# Sequence changes in a minibinder against ribosomal protein bS6

The binder covered one face of the β-sheet of small ribosomal subunit protein bS6 from Dehalococcoides, together with adjoining loops. This surface mixed aliphatic and aromatic side chains with charged ones.

Target sequence: MAASELLKSRVENLRDYELVVILTTDTPKEKVEAILEGISKTIAEKDGSFTEVNHWGKRKLAYLIGRYGEGYYVFIKMKAKPSSIRKINADLRISEQVIRHMAINMDEE

Starting binder, 65 residues: SNLSPGEKVREMKKLKKIRRGLLARLLMHISKVMQGNTKEKHIEAINGLMDELMKVYAAMAEVAQ

All structures and outcomes here were computed rather than measured, so real binding may differ. Each step changed the binder and was compared with the parent sequence, the best design up to that point. Changes were carried forward only where stated.

## Step 1: L26->P/I43->V/I46->Y/L53->R

Binder L26, in helix 1, touched target I104. In helix 2, I43 met target W56 and R59, I46 met target W56, and L53 met target M102. With all four replaced, predicted binding was greatly reduced. The variant could not be placed reliably. A helix-breaking proline or a charge at a nonpolar contact could have been responsible, but neither was isolated.

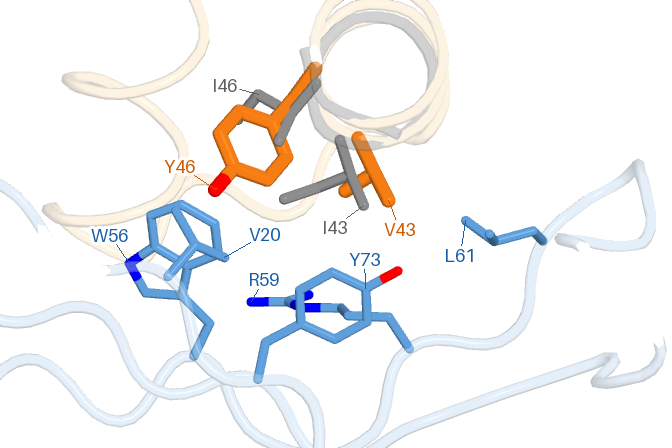
I43->V and I46->Y overlaid on the parent pose near target W56, R59 and Y73, with old side chains gray, new ones orange and target residues blue. In every panel, a dashed line is a polar contact in that particular model; only those that persist from model to model count as bonds in the text.

## Step 2: N47->S

Binder N47, in helix 2, touched target I65 and hydrogen-bonded with target Y73 and R100. If serine took its place, binding was predicted to go up sharply. S47 kept the bond to target Y73, lay against L61 and bonded to the A62 backbone. The shorter side chain probably fitted closer to this loop. Other contacts also rearranged, with binder I30 and M34 reaching target W56. The change was carried forward.

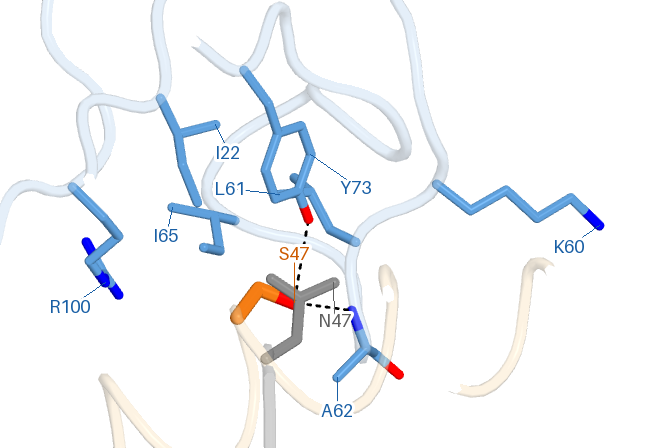
N47->S among target L61, A62, I65, Y73 and R100.

## Step 3: I30->L

Binder I30, in helix 1, rested on target W56 and F75. Should the binder carry leucine there, its affinity was expected to fall. L30 retained both partners and added target V20, so the contacts did not explain the loss.

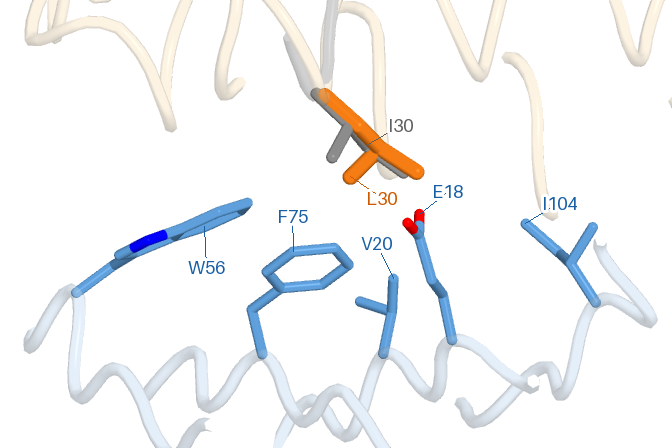
I30->L beside target V20, W56 and F75.

## Step 4: L27->M/M34->N/M50->H/L53->Y

In helix 1, binder L27 touched target I104 and M106, while M34 touched target N54, W56 and F75. In helix 2, M50 sat among target V20, I22, R100, H101 and M102, and L53 met target M102. The variant's computed affinity decreased steeply. No dependable binding geometry emerged, plausibly because several nonpolar contacts became more polar at once.

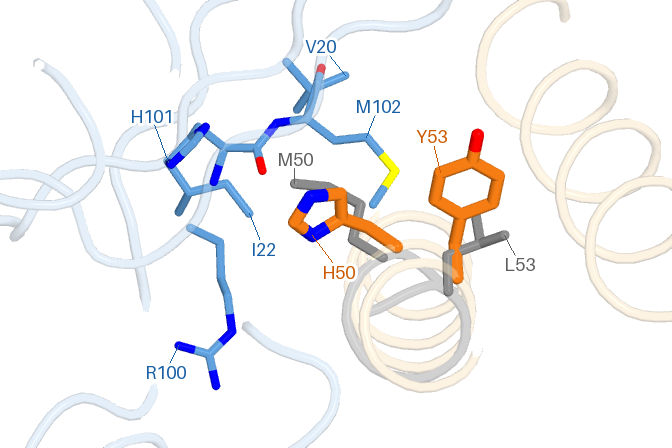
M50->H and L53->Y overlaid on the parent pose near target V20, I22 and M102.

## Step 5: T38->D

Binder T38, in the loop between the helices, only grazed target R59. Under T38->D, the modelled interface became stronger. D38 made no persistent contact, although its negative charge may have suited the nearby arginine. Elsewhere, binder I43 and E44 gained contacts with target W56 and A62, respectively, and a few others disappeared. D38 joined the parent sequence.

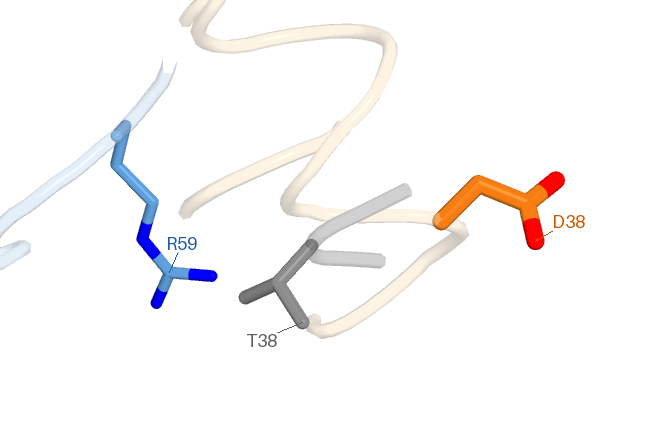
T38->D near target R59.

## Step 6: M50->H

Binder M50 occupied the patch formed by target V20, I22 and R100 through M102. With M50->H applied alone, predicted binding was severely reduced. The binder had no reliable placement, suggesting that a rigid, polar ring could not replace a flexible, nonpolar chain here.

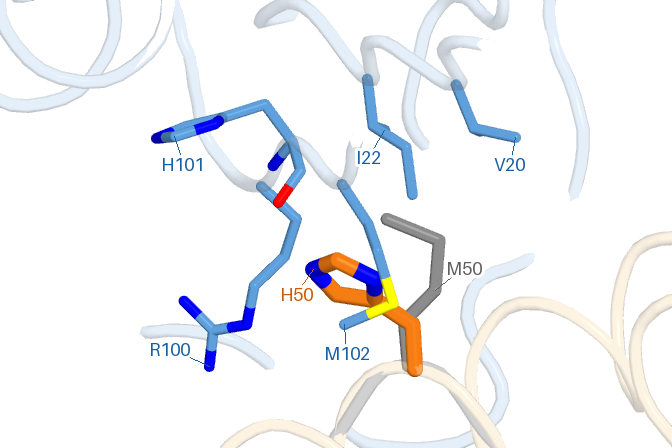
M50->H overlaid on the parent pose among target V20, I22, R100, H101 and M102.

## Step 7: E40->D

Binder E40, early in helix 2, brushed target R59 and K60. If it was shortened to aspartate, binding was expected to stay roughly flat. D40 formed a salt bridge with target R59, but such pairs often contribute little when water competes for them.

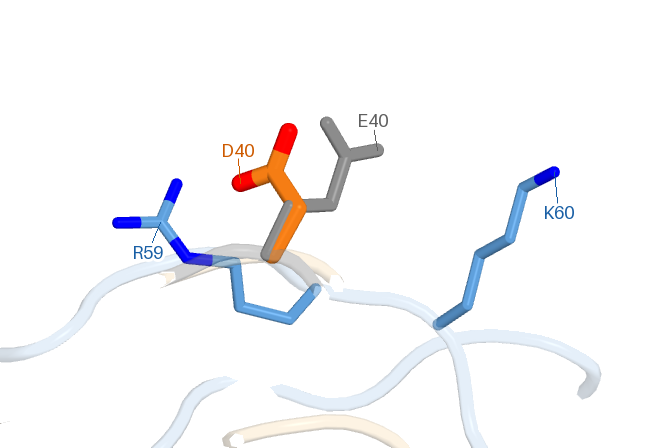
E40->D beside target R59 and K60.

## Step 8: L26->V/I30->M/V33->Y/S47->V

Binder L26 touched target I104, I30 touched target W56 and F75, and V33, also in helix 1, touched target W56. Binder S47 hydrogen-bonded to target A62 and Y73. Should the binder carry all four changes, its affinity was predicted to fall markedly. The binder shifted, and its Y33 bonded to target N54 and W56, while its V47 lost both serine hydrogen bonds. That loss or the added bulk in helix 1 may have contributed.

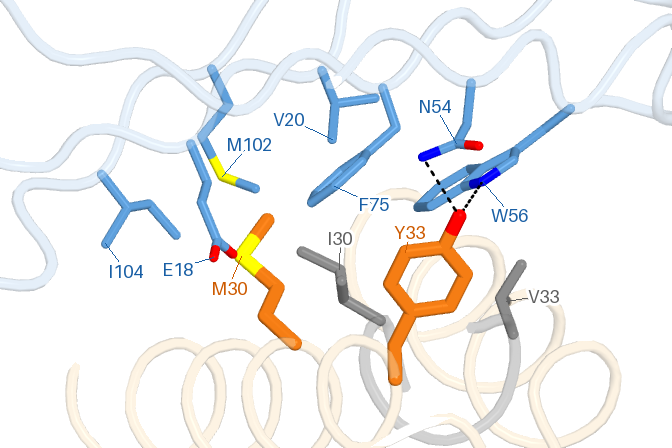
I30->M and V33->Y near target E18, N54, W56, F75 and I104.

## Step 9: L23->R

Binder L23, in helix 1, made marginal contact with target I104. The L23->R variant's computed affinity was essentially maintained. Arginine hydrogen-bonded to the backbone of target N105 and E108, near the chain end, where mobility may have limited the benefit.

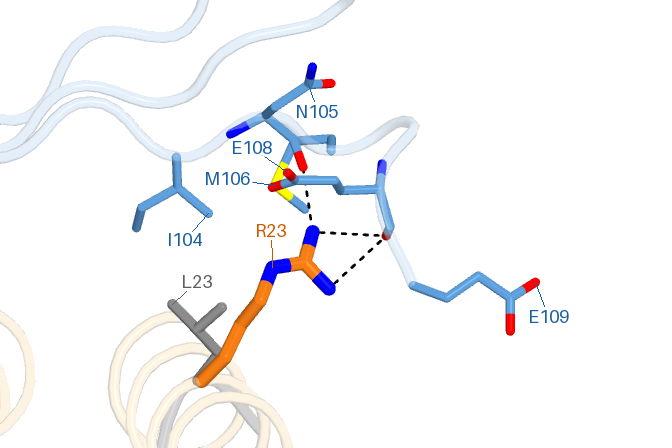
L23->R near target I104, N105 and E108.

## Step 10: I43->Q

Binder I43 lay against target W56, R59 and Y73. Under I43->Q, the predicted interface became weaker. Glutamine kept these neighbours and added a backbone hydrogen bond with target Y73, but its polar amide was probably a poorer match for two aromatic rings.

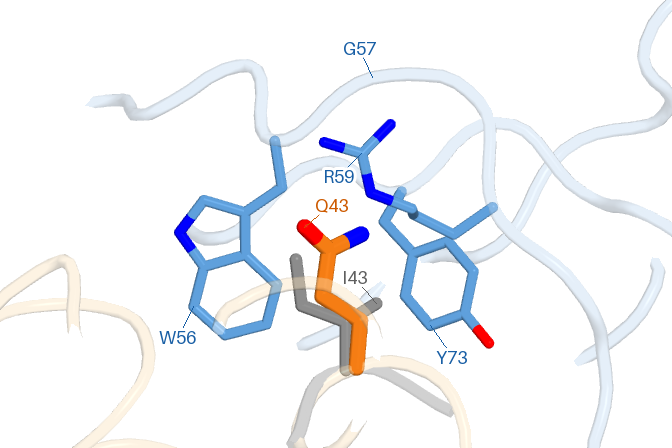
I43->Q among target W56, R59 and Y73.

## Step 11: L27->I/I30->V/I43->F/S47->N

Binder L27 touched target I104 and M106, binder I30 and I43 both met target W56, and binder S47 bonded to target A62 and Y73. With these four changes applied, modelled binding was greatly reduced. Binder I27 and F43 kept their positions' contacts, but V30 lost target W56 and N47 made only fleeting contacts. Reversing step 2 was a likely cause, though not separable here.

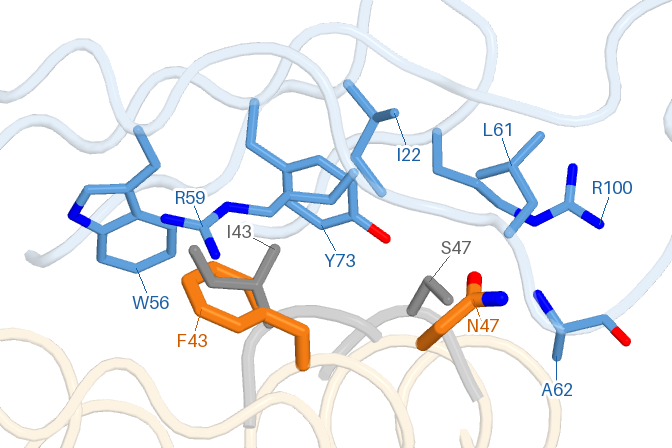
S47->N and I43->F near target W56, R59, L61, A62 and Y73.

## Step 12: S31->G/E40->D/I43->F/E44->Q

Binder S31, in helix 1, had no lasting target contact. In helix 2, E40 skimmed target R59 and K60, I43 met target W56, R59 and Y73, and E44 met target K60 and A62. If all four were changed, binding was predicted to go up.

Binder F43 kept the same partners and added a backbone hydrogen bond with target Y73, while Q44 bonded to the backbone of target L61. Binder D40 touched target K60, G31 stayed clear, and D38 formed a salt bridge with target R59. The phenyl ring may have suited its aromatic neighbours, but this step isolated no single change. All four were carried forward.

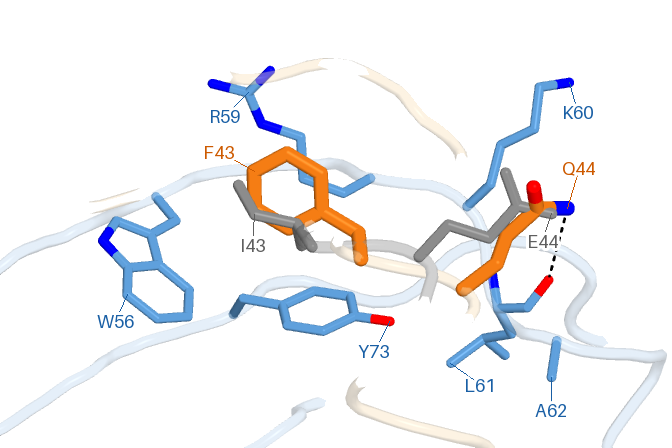
I43->F and E44->Q against target W56, R59, K60, L61, A62 and Y73.

## Step 13: Y57->F

Binder Y57, in helix 2, rested on target M102. Should the binder carry phenylalanine instead, its affinity was expected to hold about steady. The ring still met target M102, suggesting that the hydroxyl was dispensable.

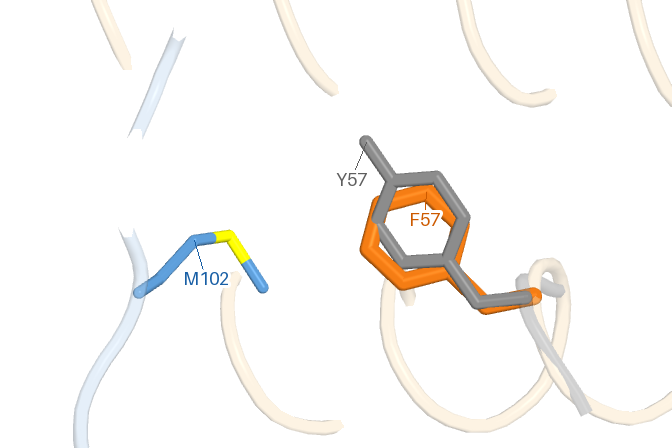
Y57->F beside target M102.

## Step 14: F43->L

Binder F43 sat among target W56, R59 and Y73. The F43->L variant's predicted affinity decreased sharply. Leucine reached the same residues but probably filled the space less well than a flat ring. Nearby, target R59 exchanged binder D38 for D40 as its salt-bridge partner and lay close to the like-charged binder K39.

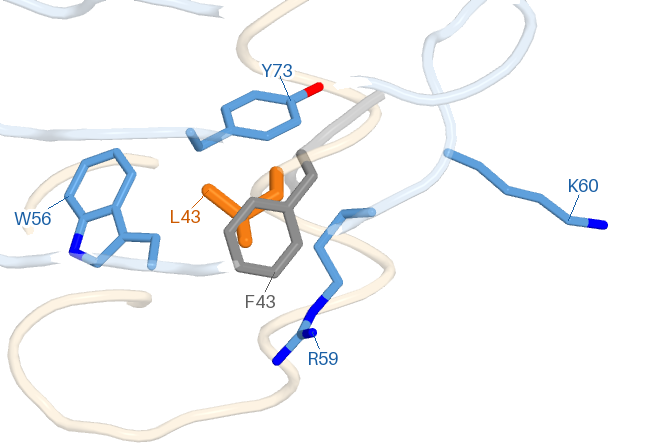
F43->L among target W56, R59 and Y73.

## Step 15: I46->S

Binder I46 leaned on target W56. Under I46->S, the computed interface became much weaker. No trustworthy pose was obtained, presumably because small, polar serine could not cover the tryptophan ring.

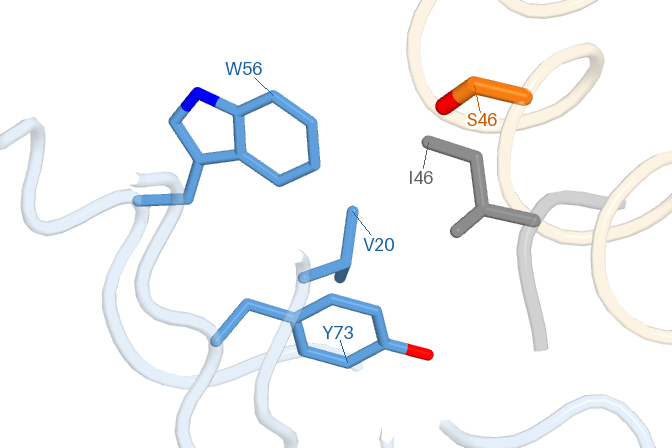
I46->S near target V20, W56 and Y73.

## Step 16: M50->R

Binder M50 still contacted target V20, I22 and R100 through M102. With arginine there, predicted binding was drastically reduced. The complex could not be modelled with confidence. As with histidine, a polar group probably clashed with this nonpolar patch, here also bringing positive charge near target R100.

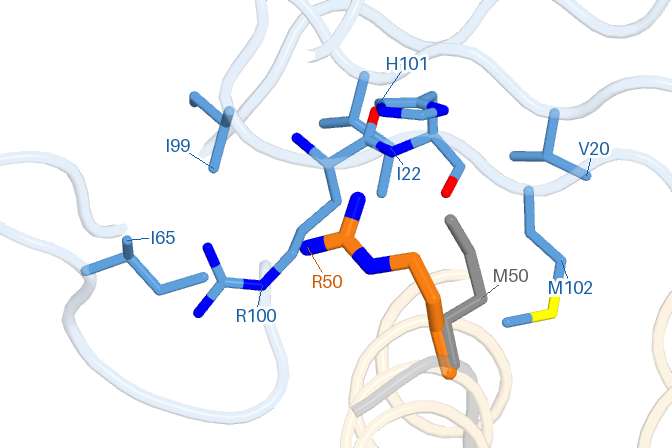
M50->R overlaid on the parent pose near target V20, I22, R100 and M102.

## Step 17: V33->G/D38->E/F43->W/Q44->H

Binder V33 touched target W56, D38 paired with target R59, F43 met both of these and target Y73, and Q44 lay along target K60 through A62. If all four were replaced, binding was expected to go down steeply. Binder E38 and W43 preserved their positions' contacts, but H44 retained only target A62. Binder G33 hardly reached target W56, and I46 lost it. Uncovering that ring may have mattered, though the changes were not separated.

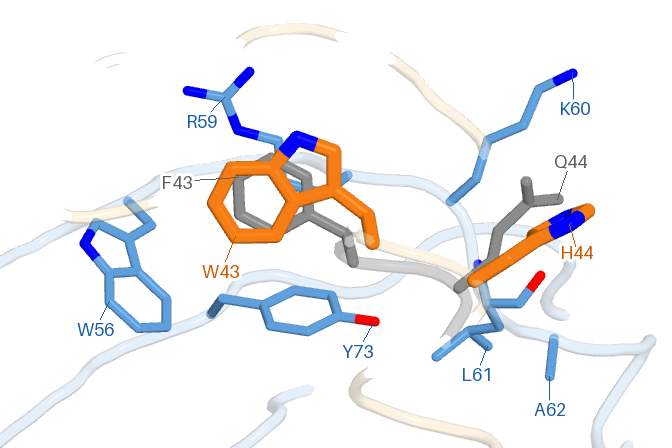
F43->W and Q44->H near target W56, R59, L61, A62 and Y73.

## Step 18: Q44->E

Binder Q44 touched target K60, L61 and A62 and bonded to the L61 backbone. Should the binder carry glutamate, its affinity was predicted to hold roughly steady. E44 kept all three neighbours without the hydrogen bond, implying that the bond added little.

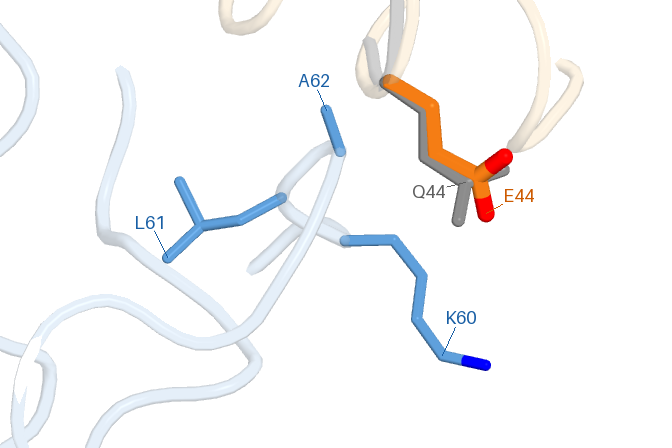
Q44->E along target K60, L61 and A62.

## The resulting design and the target's preferences

The best design was that of step 12, which differed from the start by S31->G/T38->D/E40->D/I43->F/E44->Q/N47->S. Its predicted binding was far better, and its interface was modelled with confidence.

Final sequence: SNLSPGEKVREMKKLKKIRRGLLARLLMHIGKVMQGNDKDKHFQAISGLMDELMKVYAAMAEVAQ

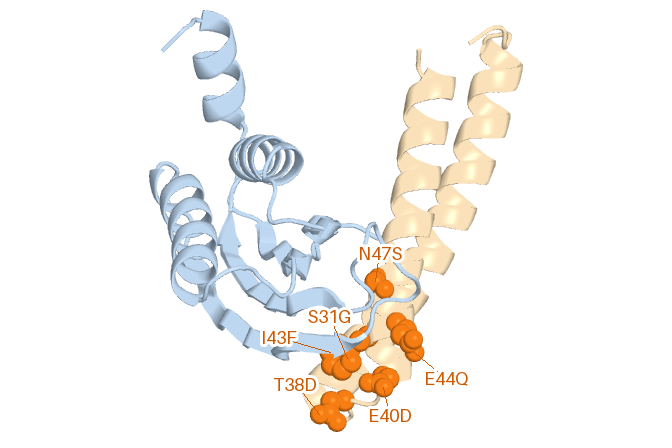
The whole final complex, with the target pale blue, the binder pale orange and side chains that differ from the start as orange spheres.

The predictions favored a nonpolar core on the binder: M50 against target V20, I22 and M102, F43 among target W56, R59 and Y73, and isoleucines 30 and 46 on target W56. Binder L26, L27, V33, M34 and L53 extended this surface but were never changed alone. Beside the core, the predictions preferred small, hydrogen-bonding serine at binder position 47, facing the target A62 backbone, and aspartate at 38, near target R59.

Binder positions 23, 40, 44 and 57 tolerated the single changes tried, and extra polar contacts there brought no clear predicted gain. The predictions argued against polar or charged side chains at binder positions 43, 46 and 50, and against asparagine at 47. Even leucine was disfavored at 30 and 43, suggesting that this surface called for the matching shape as well as hydrophobicity.